User: Which surface of the HicA-like toxin, from a Pseudomonadota HicAB toxin-antitoxin system, does this 70-residue minibinder cover?

Target: MSRHHTNLIRSLFHDPPPHNLHWRDVESLLKHVGATLEPLSGARTRVTLGRVEDVLHRPHGGDELDRQSVLHVRAFLGRAGVTPAAYEAGDAAG

Starting binder: QPEQVFRFGPGGEALSRAELRRIFRRFKEPEPKRNYARFLFRAFAASGKGSEEEIRELFLLLLELLKESQ

Structure prediction before any mutation:
Amino acid sequence: MSRHHTNLIRSLFHDPPPHNLHWRDVESLLKHVGATLEPLSGARTRVTLGRVEDVLHRPHGGDELDRQSVLHVRAFLGRAGVTPAAYEAGDAAG
Amino acid sequence: QPEQVFRFGPGGEALSRAELRRIFRRFKEPEPKRNYARFLFRAFAASGKGSEEEIRELFLLLLELLKESQ
């Protein structure tokens, strides 16, 4: 399976959160796990994954997420059940 | 008697068969639908919380939902 997305999930849940995560990689991960993204006005994007819905903000002036944005994405994924434990469980059994 | 639910992720996120059907009907494109089904199956099968019968039931349900097209 995609090692890029596995590494990204690990990074999103790392403490402290990294500085070098890019929105385009987060967007790719969201699509990979089955989220749908709906652009709203400005930098806002409605994301839906299963029953969980939220509005995420695309970064200004670049593609890197600040700390608060990383924590927001992490919280959304956690509520939707996308965690390193859940995503890697099939690989760990192997 | 409570309707069967499948628990995914931490915090007890639970989705019934009816909820799964509603979620899967909302997809407009086949790729995200397939991706979500794959994620759900892997998460449930690896959780250690489902019996072999429950895992098989989820697999068959997900196959049915993937075959429903708009």

Model: It covers the target's Gly50–Arg51 loop, the stretch from Lys31 to Thr36, and the region from Val82 into the last helix. The binder's second strand and first helix meet the Arg51 loop, while its second helix reaches across the rest. Every structure and binding outcome here is a computational prediction, not a measurement.

User: What does E13S+L15F+N35D do to the binder?

Model: It makes a much poorer predicted binder than the start, with no reliable placement on the target. Originally, binder Glu13 forms a salt bridge with target Arg51, Leu15 rests against that arginine, and Asn35 hydrogen-bonds to the backbone of target Lys31 and His32. Aspartate's side chain cannot donate such bonds, which may contribute.

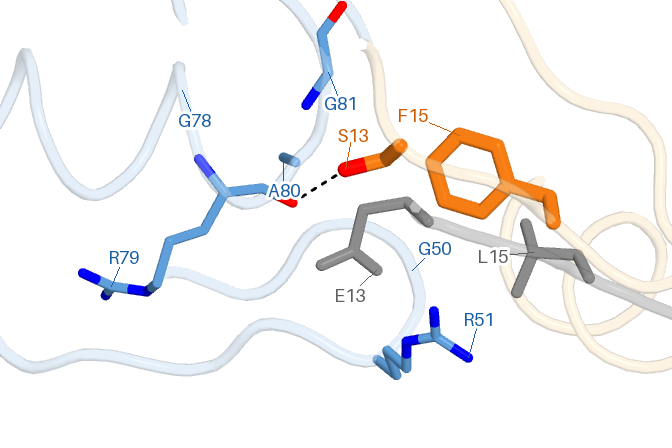
E13S+L15F near target Arg51 and Ala80, with old side chains gray, new ones orange and target residues blue. Throughout, dashed lines are the polar contacts of just the one model drawn; the description keeps to bonds found in a majority of the models.

User: And E13I+A43V?

Model: This variant is a far better predicted binder and becomes the current lead. Binder position 13 trades its salt bridge for nonpolar contact with target Ala80. Val43 settles against target Ala86, which alanine only grazes, and binder Phe39 gains target Val33. Closer hydrophobic packing plausibly explains the gain, though neither replacement is isolated.

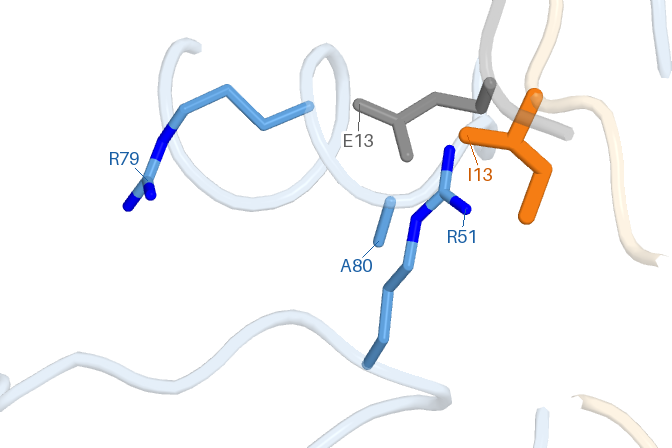
E13I beside target Arg51, Arg79 and Ala80.

User: How does A14E+Y36S fare on that lead?

Model: It is a much poorer predicted binder, without a dependable pose. In the lead, binder Ala14 makes a backbone hydrogen bond to target Arg51, and Tyr36 lies against target Leu49 and Gly50. Serine is probably too small to cover that patch.

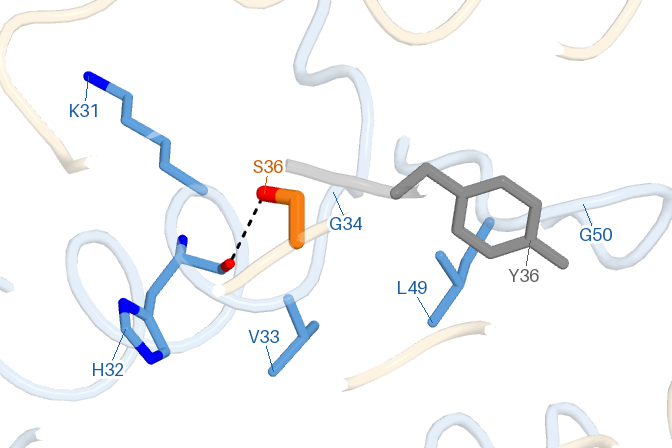
Y36S near target Gly34, Leu49 and Gly50.

User: What about L15F+Y36K?

Model: The result is a far poorer predicted binder whose placement is uncertain. Phenylalanine adds bulk beside target Arg51, while lysine puts a flexible, charged chain where a ring covers target Leu49 and Gly50. Either could disturb the fit.

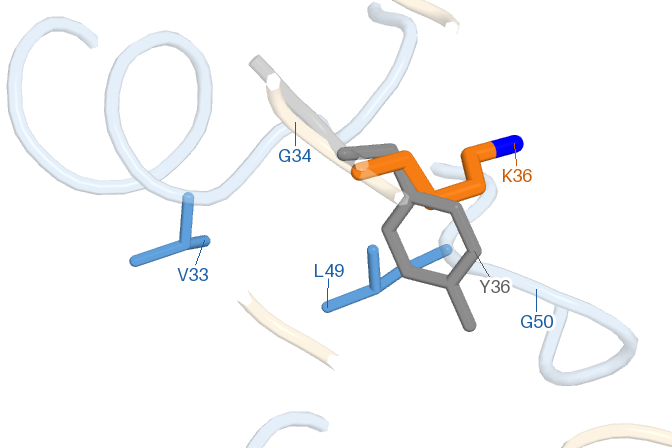
Y36K near target Val33, Leu49 and Gly50.

User: What happens with Y36F+F39L+R42I?

Model: This is a much poorer predicted binder, and its contacts cannot be assigned. The lead's Phe39 sits among target Val33, Val82 and Tyr87, while its Arg42 touches target Tyr87 and Gly90 and pairs with Asp91. The variant removes a hydroxyl, a ring and a charge together, so the cause is unresolved.

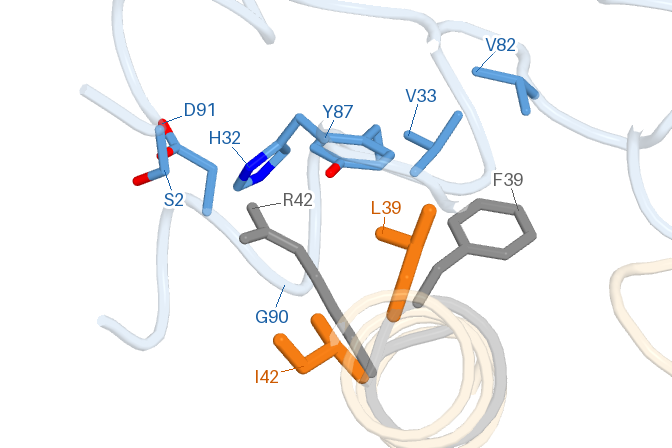
F39L+R42I overlaid on the lead's pose, near target Val82, Tyr87 and Asp91.

User: And P10F+I13M+R42M+A46T?

Model: It gives a far poorer predicted binder with no settled pose. Methionine cannot keep binder Arg42's salt bridge to target Asp91, and threonine may crowd target Ala89, where binder Ala46 fits. The other replacements alter side chains near target Ala80, Ala85 and Ala86.

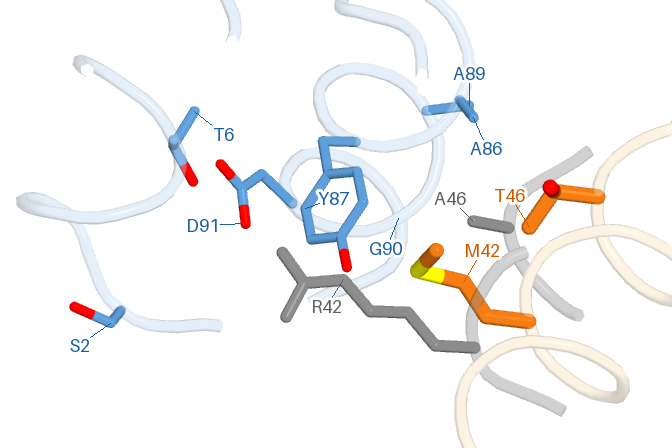
R42M+A46T near target Tyr87, Ala89 and Asp91.

User: How does A14E+L15R+I23K compare?

Model: It is a much poorer predicted binder and cannot be placed reliably. The lead's Leu15 and Ile23 both lean on target Arg51. Making them positive plausibly repels that arginine while also removing nonpolar packing.

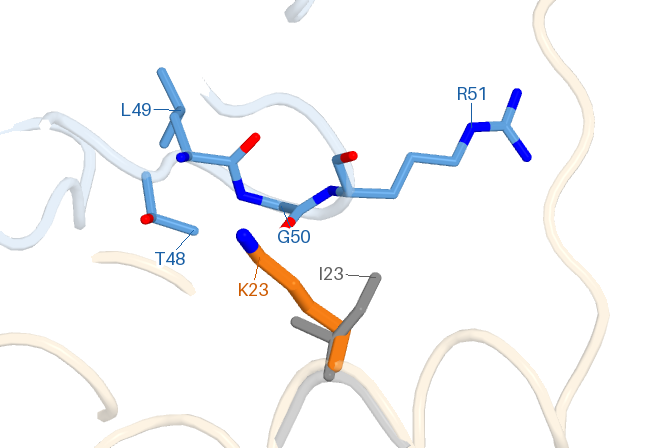
I23K overlaid on the lead's pose, beside target Gly50 and Arg51.

User: What comes of F27W+F39M?

Model: A far poorer predicted binder, with no trustworthy pose. Tryptophan may be too large where binder Phe27 meets target Thr36, and methionine lacks the flat face that binder Phe39 offers target Val33, Val82 and Tyr87.

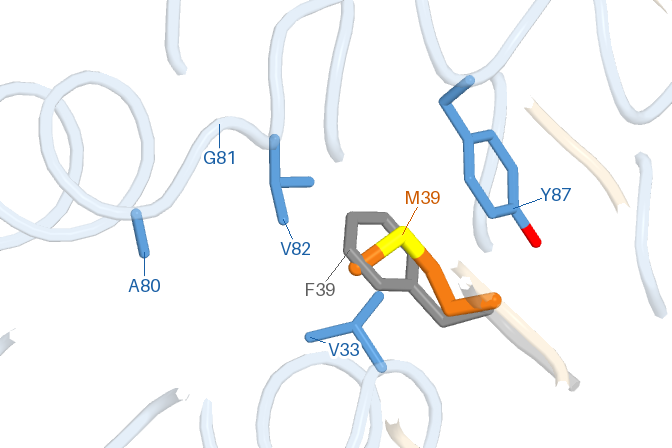
F39M among target Val33, Val82 and Tyr87.

User: What about P10E+I13E+P32A?

Model: This variant is a poorer predicted binder. Binder position 13 gives up its packing against target Ala80, and the restored glutamate only skims target Arg51, Val52 and Arg79. Binder Glu10 finds no lasting partner, and Ala32 touches target Thr36 more lightly than proline does. These losses seem to outweigh a new contact between binder Arg42 and target Met1.

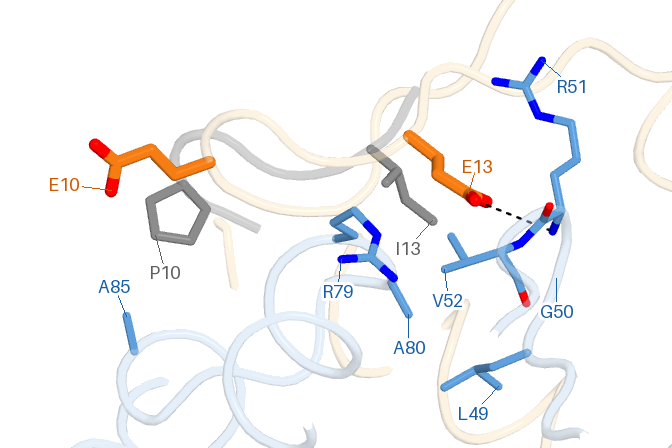
P10E+I13E near target Arg51, Arg79, Ala80 and Ala85.

User: And I23Y+Y36V+R38N+R42M?

Model: It is a much poorer predicted binder, lacking a clear pose. It removes the ring over target Leu49 and the charge facing Asp91, and adds bulk by target Gly50. Binder Arg38 only brushes target His32, so its loss may matter less.

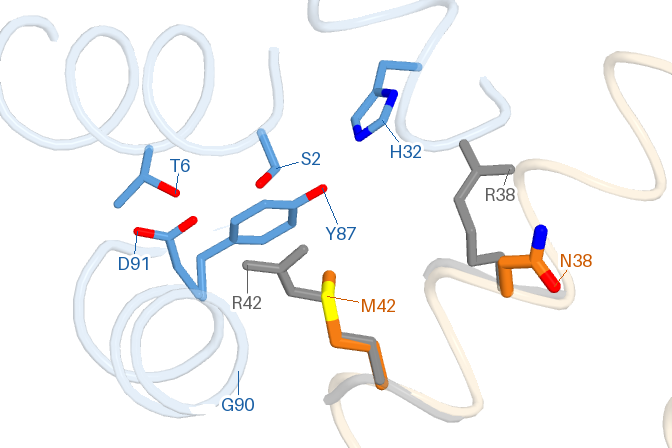
R38N+R42M overlaid on the lead's pose, near target His32, Tyr87 and Asp91.

User: What does F39A+R42E give?

Model: A far poorer predicted binder whose position is unresolved. Alanine would leave a gap beside target Val33, Val82 and Tyr87, and glutamate would face target Asp91 with a like charge, turning attraction into repulsion.

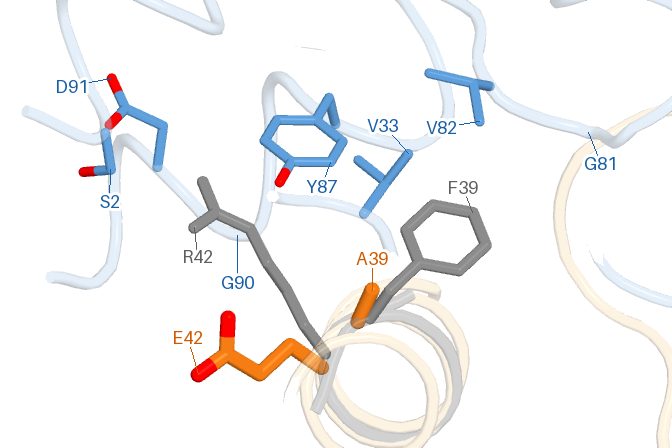
F39A+R42E overlaid on the lead's pose, near target Val33, Val82 and Asp91.

User: How about I13W+R26T+R42N?

Model: That makes a much poorer predicted binder, with no reliable geometry. Threonine is probably too short to keep binder Arg26's hydrogen bond to the backbone of target Gly50. Asparagine forfeits the salt bridge to target Asp91, and tryptophan may crowd target Ala80.

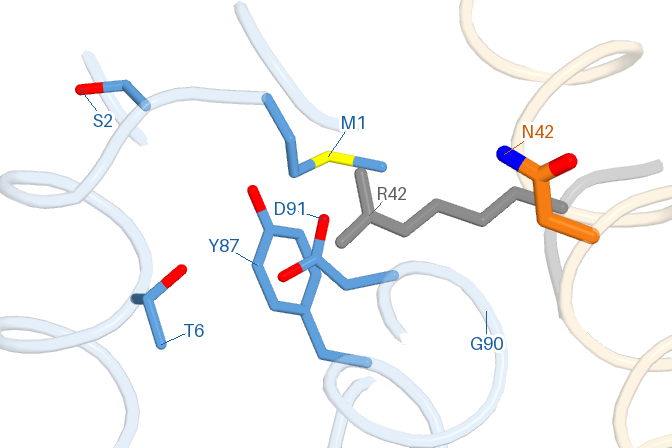
R42N near target Tyr87, Gly90 and Asp91.

User: And V43A+I55T?

Model: The variant is a far poorer predicted binder without a convincing pose. Returning to alanine presumably loosens the contact with target Ala86. However, binder Ile55, in the third helix, has no persistent target contact, and replacing it could harm the binder's own fold.

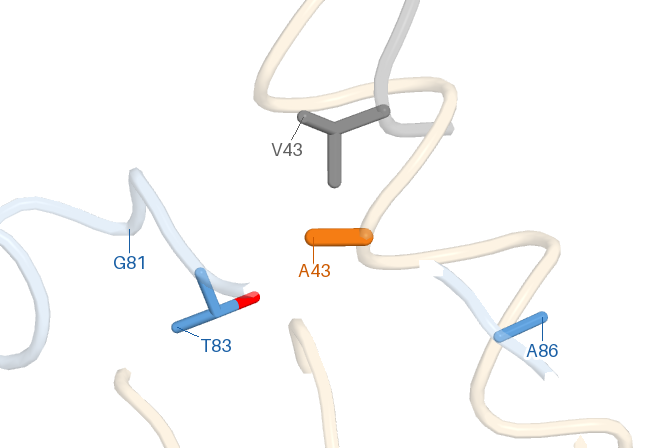
V43A near target Gly81, Thr83 and Ala86.

User: What about Y36F+V43L?

Model: Although both replacements are conservative, this is a much poorer predicted binder of uncertain placement. Leucine may fit target Ala86 less well than compact valine, or the hydroxyl of binder Tyr36 may matter. The lead's contacts do not settle which.

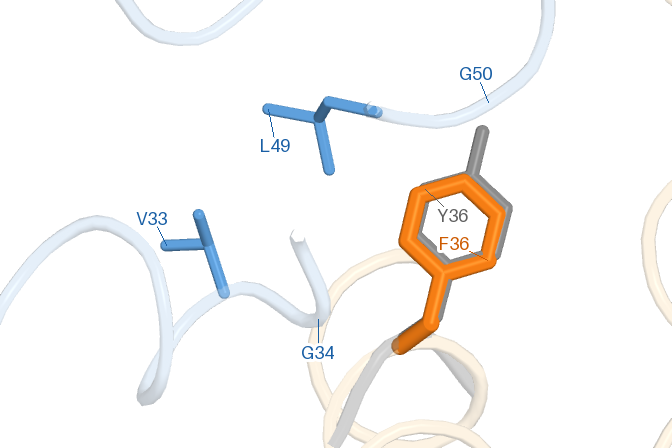
Y36F overlaid on the lead's pose, near target Gly34, Leu49 and Gly50.

User: How does L15Y+I23G fare?

Model: It is a far poorer predicted binder, with no dependable pose. Glycine removes the side chain lying against target Gly50 and Arg51 and may destabilize the binder's first helix. The effect of tyrosine beside target Arg51 cannot be separated from that.

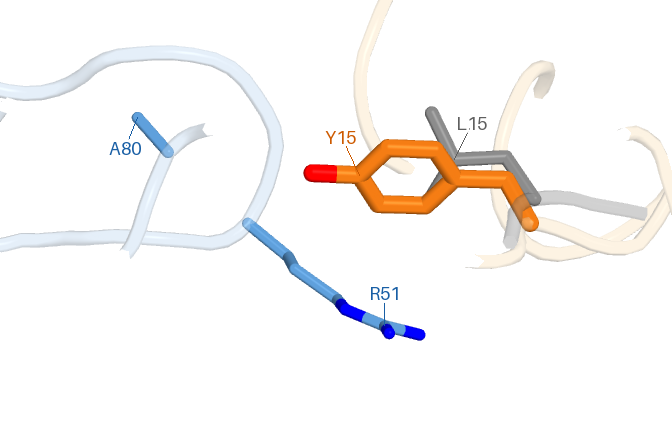
L15Y near target Arg51 and Ala80.

User: What does I23M+F27S+R38S do?

Model: It yields a much poorer predicted binder. Binder Met23 still lies against target Gly50 and Arg51, but Ser27 loses the ring's contact with target Thr36, and Ser38 no longer reaches target His32. Binder Ala14's backbone bond to target Arg51 also goes, as does binder Phe39's contact with target Val33. New contacts with target Gly34, Ala80 and Gly81 apparently do not compensate.

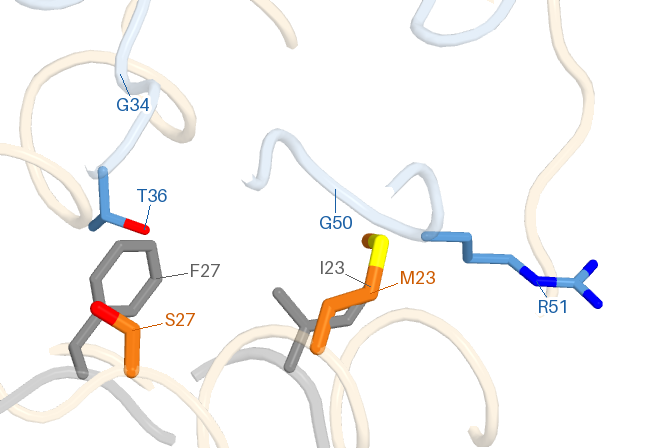
I23M+F27S near target Thr36, Gly50 and Arg51.

User: And P10L+G11A+A14S?

Model: This is a better predicted binder and becomes the current lead. Binder Leu10 rests on target Ala86, which proline hardly reaches, and Ala11 adds contact with target Gly81. Binder Ser14 keeps the backbone hydrogen bond to target Arg51. The added nonpolar surface at loop positions 10 and 11 probably helps, even though binder Phe39 loses target Val33.

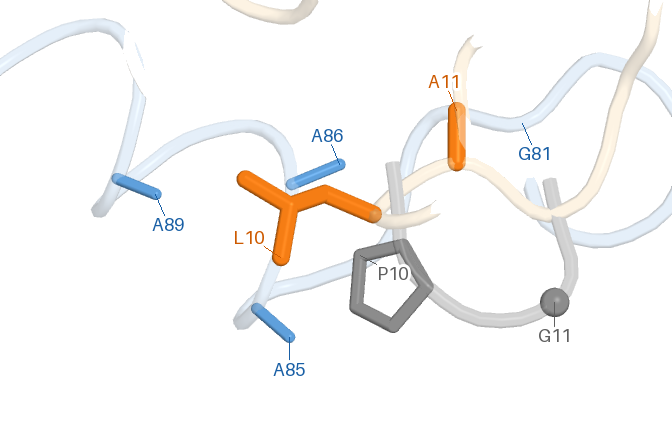
P10L+G11A near target Gly81, Ala85 and Ala86.

User: What about L15Y+A18S+F39Y+A46G?

Model: It is a better predicted binder and takes over as the current lead. Binder Tyr15 stays against target Arg51 and adds a hydrogen bond to its backbone. Binder Tyr39 keeps target Val82, picks up Val33 and Tyr87, and hydrogen-bonds to the backbone of Gly81. Binder Ser18, like alanine before it, has no lasting contact, and Gly46 only grazes target Ala89.

Elsewhere, binder Ile13 reaches target Gly81, Tyr36 reaches target Gly34, and Arg42 bonds to the backbone of target Gly90, while Ile23 leaves target Arg51. The tyrosines plausibly help by combining packing with hydrogen bonding, though neither is isolated. The result also suggests that glycine is the likelier problem in L15Y+I23G.

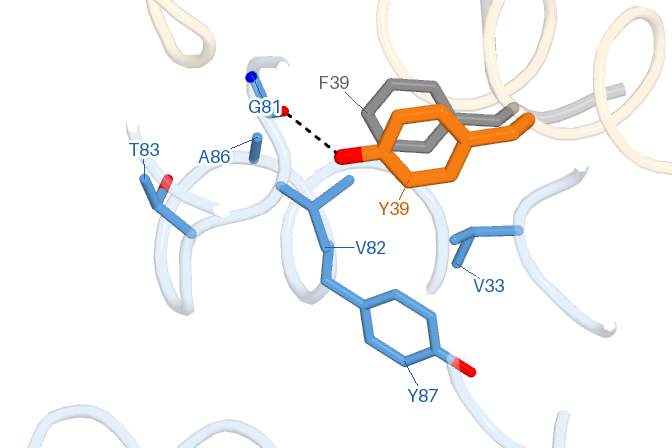
F39Y among target Val33, Gly81, Val82 and Tyr87.

User: How does L10I+A11Q+S14Y+Y39Q compare?

Model: This variant is a far poorer predicted binder and has no reliable placement. Glutamine can form hydrogen bonds, but it lacks the ring that binder Tyr39 sets against target Val33, Val82 and Tyr87. Larger side chains at binder positions 11 and 14 may crowd target Gly81 and Arg51, and isoleucine changes the shape offered to target Ala86.

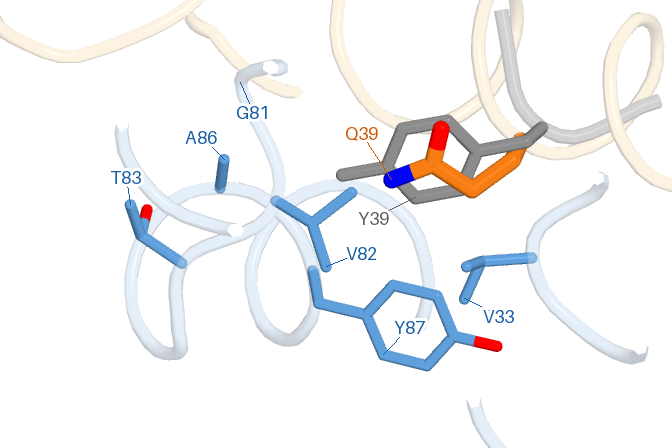
Y39Q among target Val33, Gly81, Val82 and Tyr87.

User: Which design comes out best overall?

Model: The one carrying E13I+A43V, P10L+G11A+A14S and L15Y+A18S+F39Y+A46G. It is a far better predicted binder than the start, and its interface is modelled with confidence.

Final binder: QPEQVFRFGLAGISYSRSELRRIFRRFKEPEPKRNYARYLFRVFAGSGKGSEEEIRELFLLLLELLKESQ

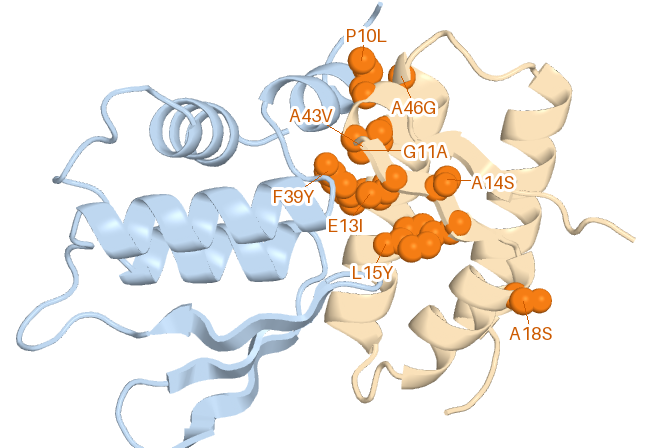
The final complex, with the target pale blue, the binder pale orange and side chains that differ from the start as orange spheres.

User: So what does this target want from a binder?

Model: Along the binder's second helix, the predictions favor tyrosine at 36 over target Leu49 and Gly50, tyrosine at 39 among target Val33, Val82 and Tyr87, arginine at 42 opposite target Asp91, and compact valine at 43 on target Ala86. They also favor modest nonpolar side chains at binder positions 10, 11 and 13, against target Gly81 and Ala86.

Around the target's Gly50–Arg51 loop, the favored design uses binder Tyr15 and Ile23 for packing, Glu19 for a salt bridge, and Ser14, Tyr15 and Arg26 for hydrogen bonds. Binder Phe27 and Pro32 cover target Thr36, and binder Asn35 bonds to the backbone of target Lys31.

The predictions disfavor variants that lose the rings at binder positions 27, 36 or 39, remove the charge at 42, or put positive charge at 15 and 23 beside target Arg51. Because every variant combines replacements, these preferences for single positions remain inferences.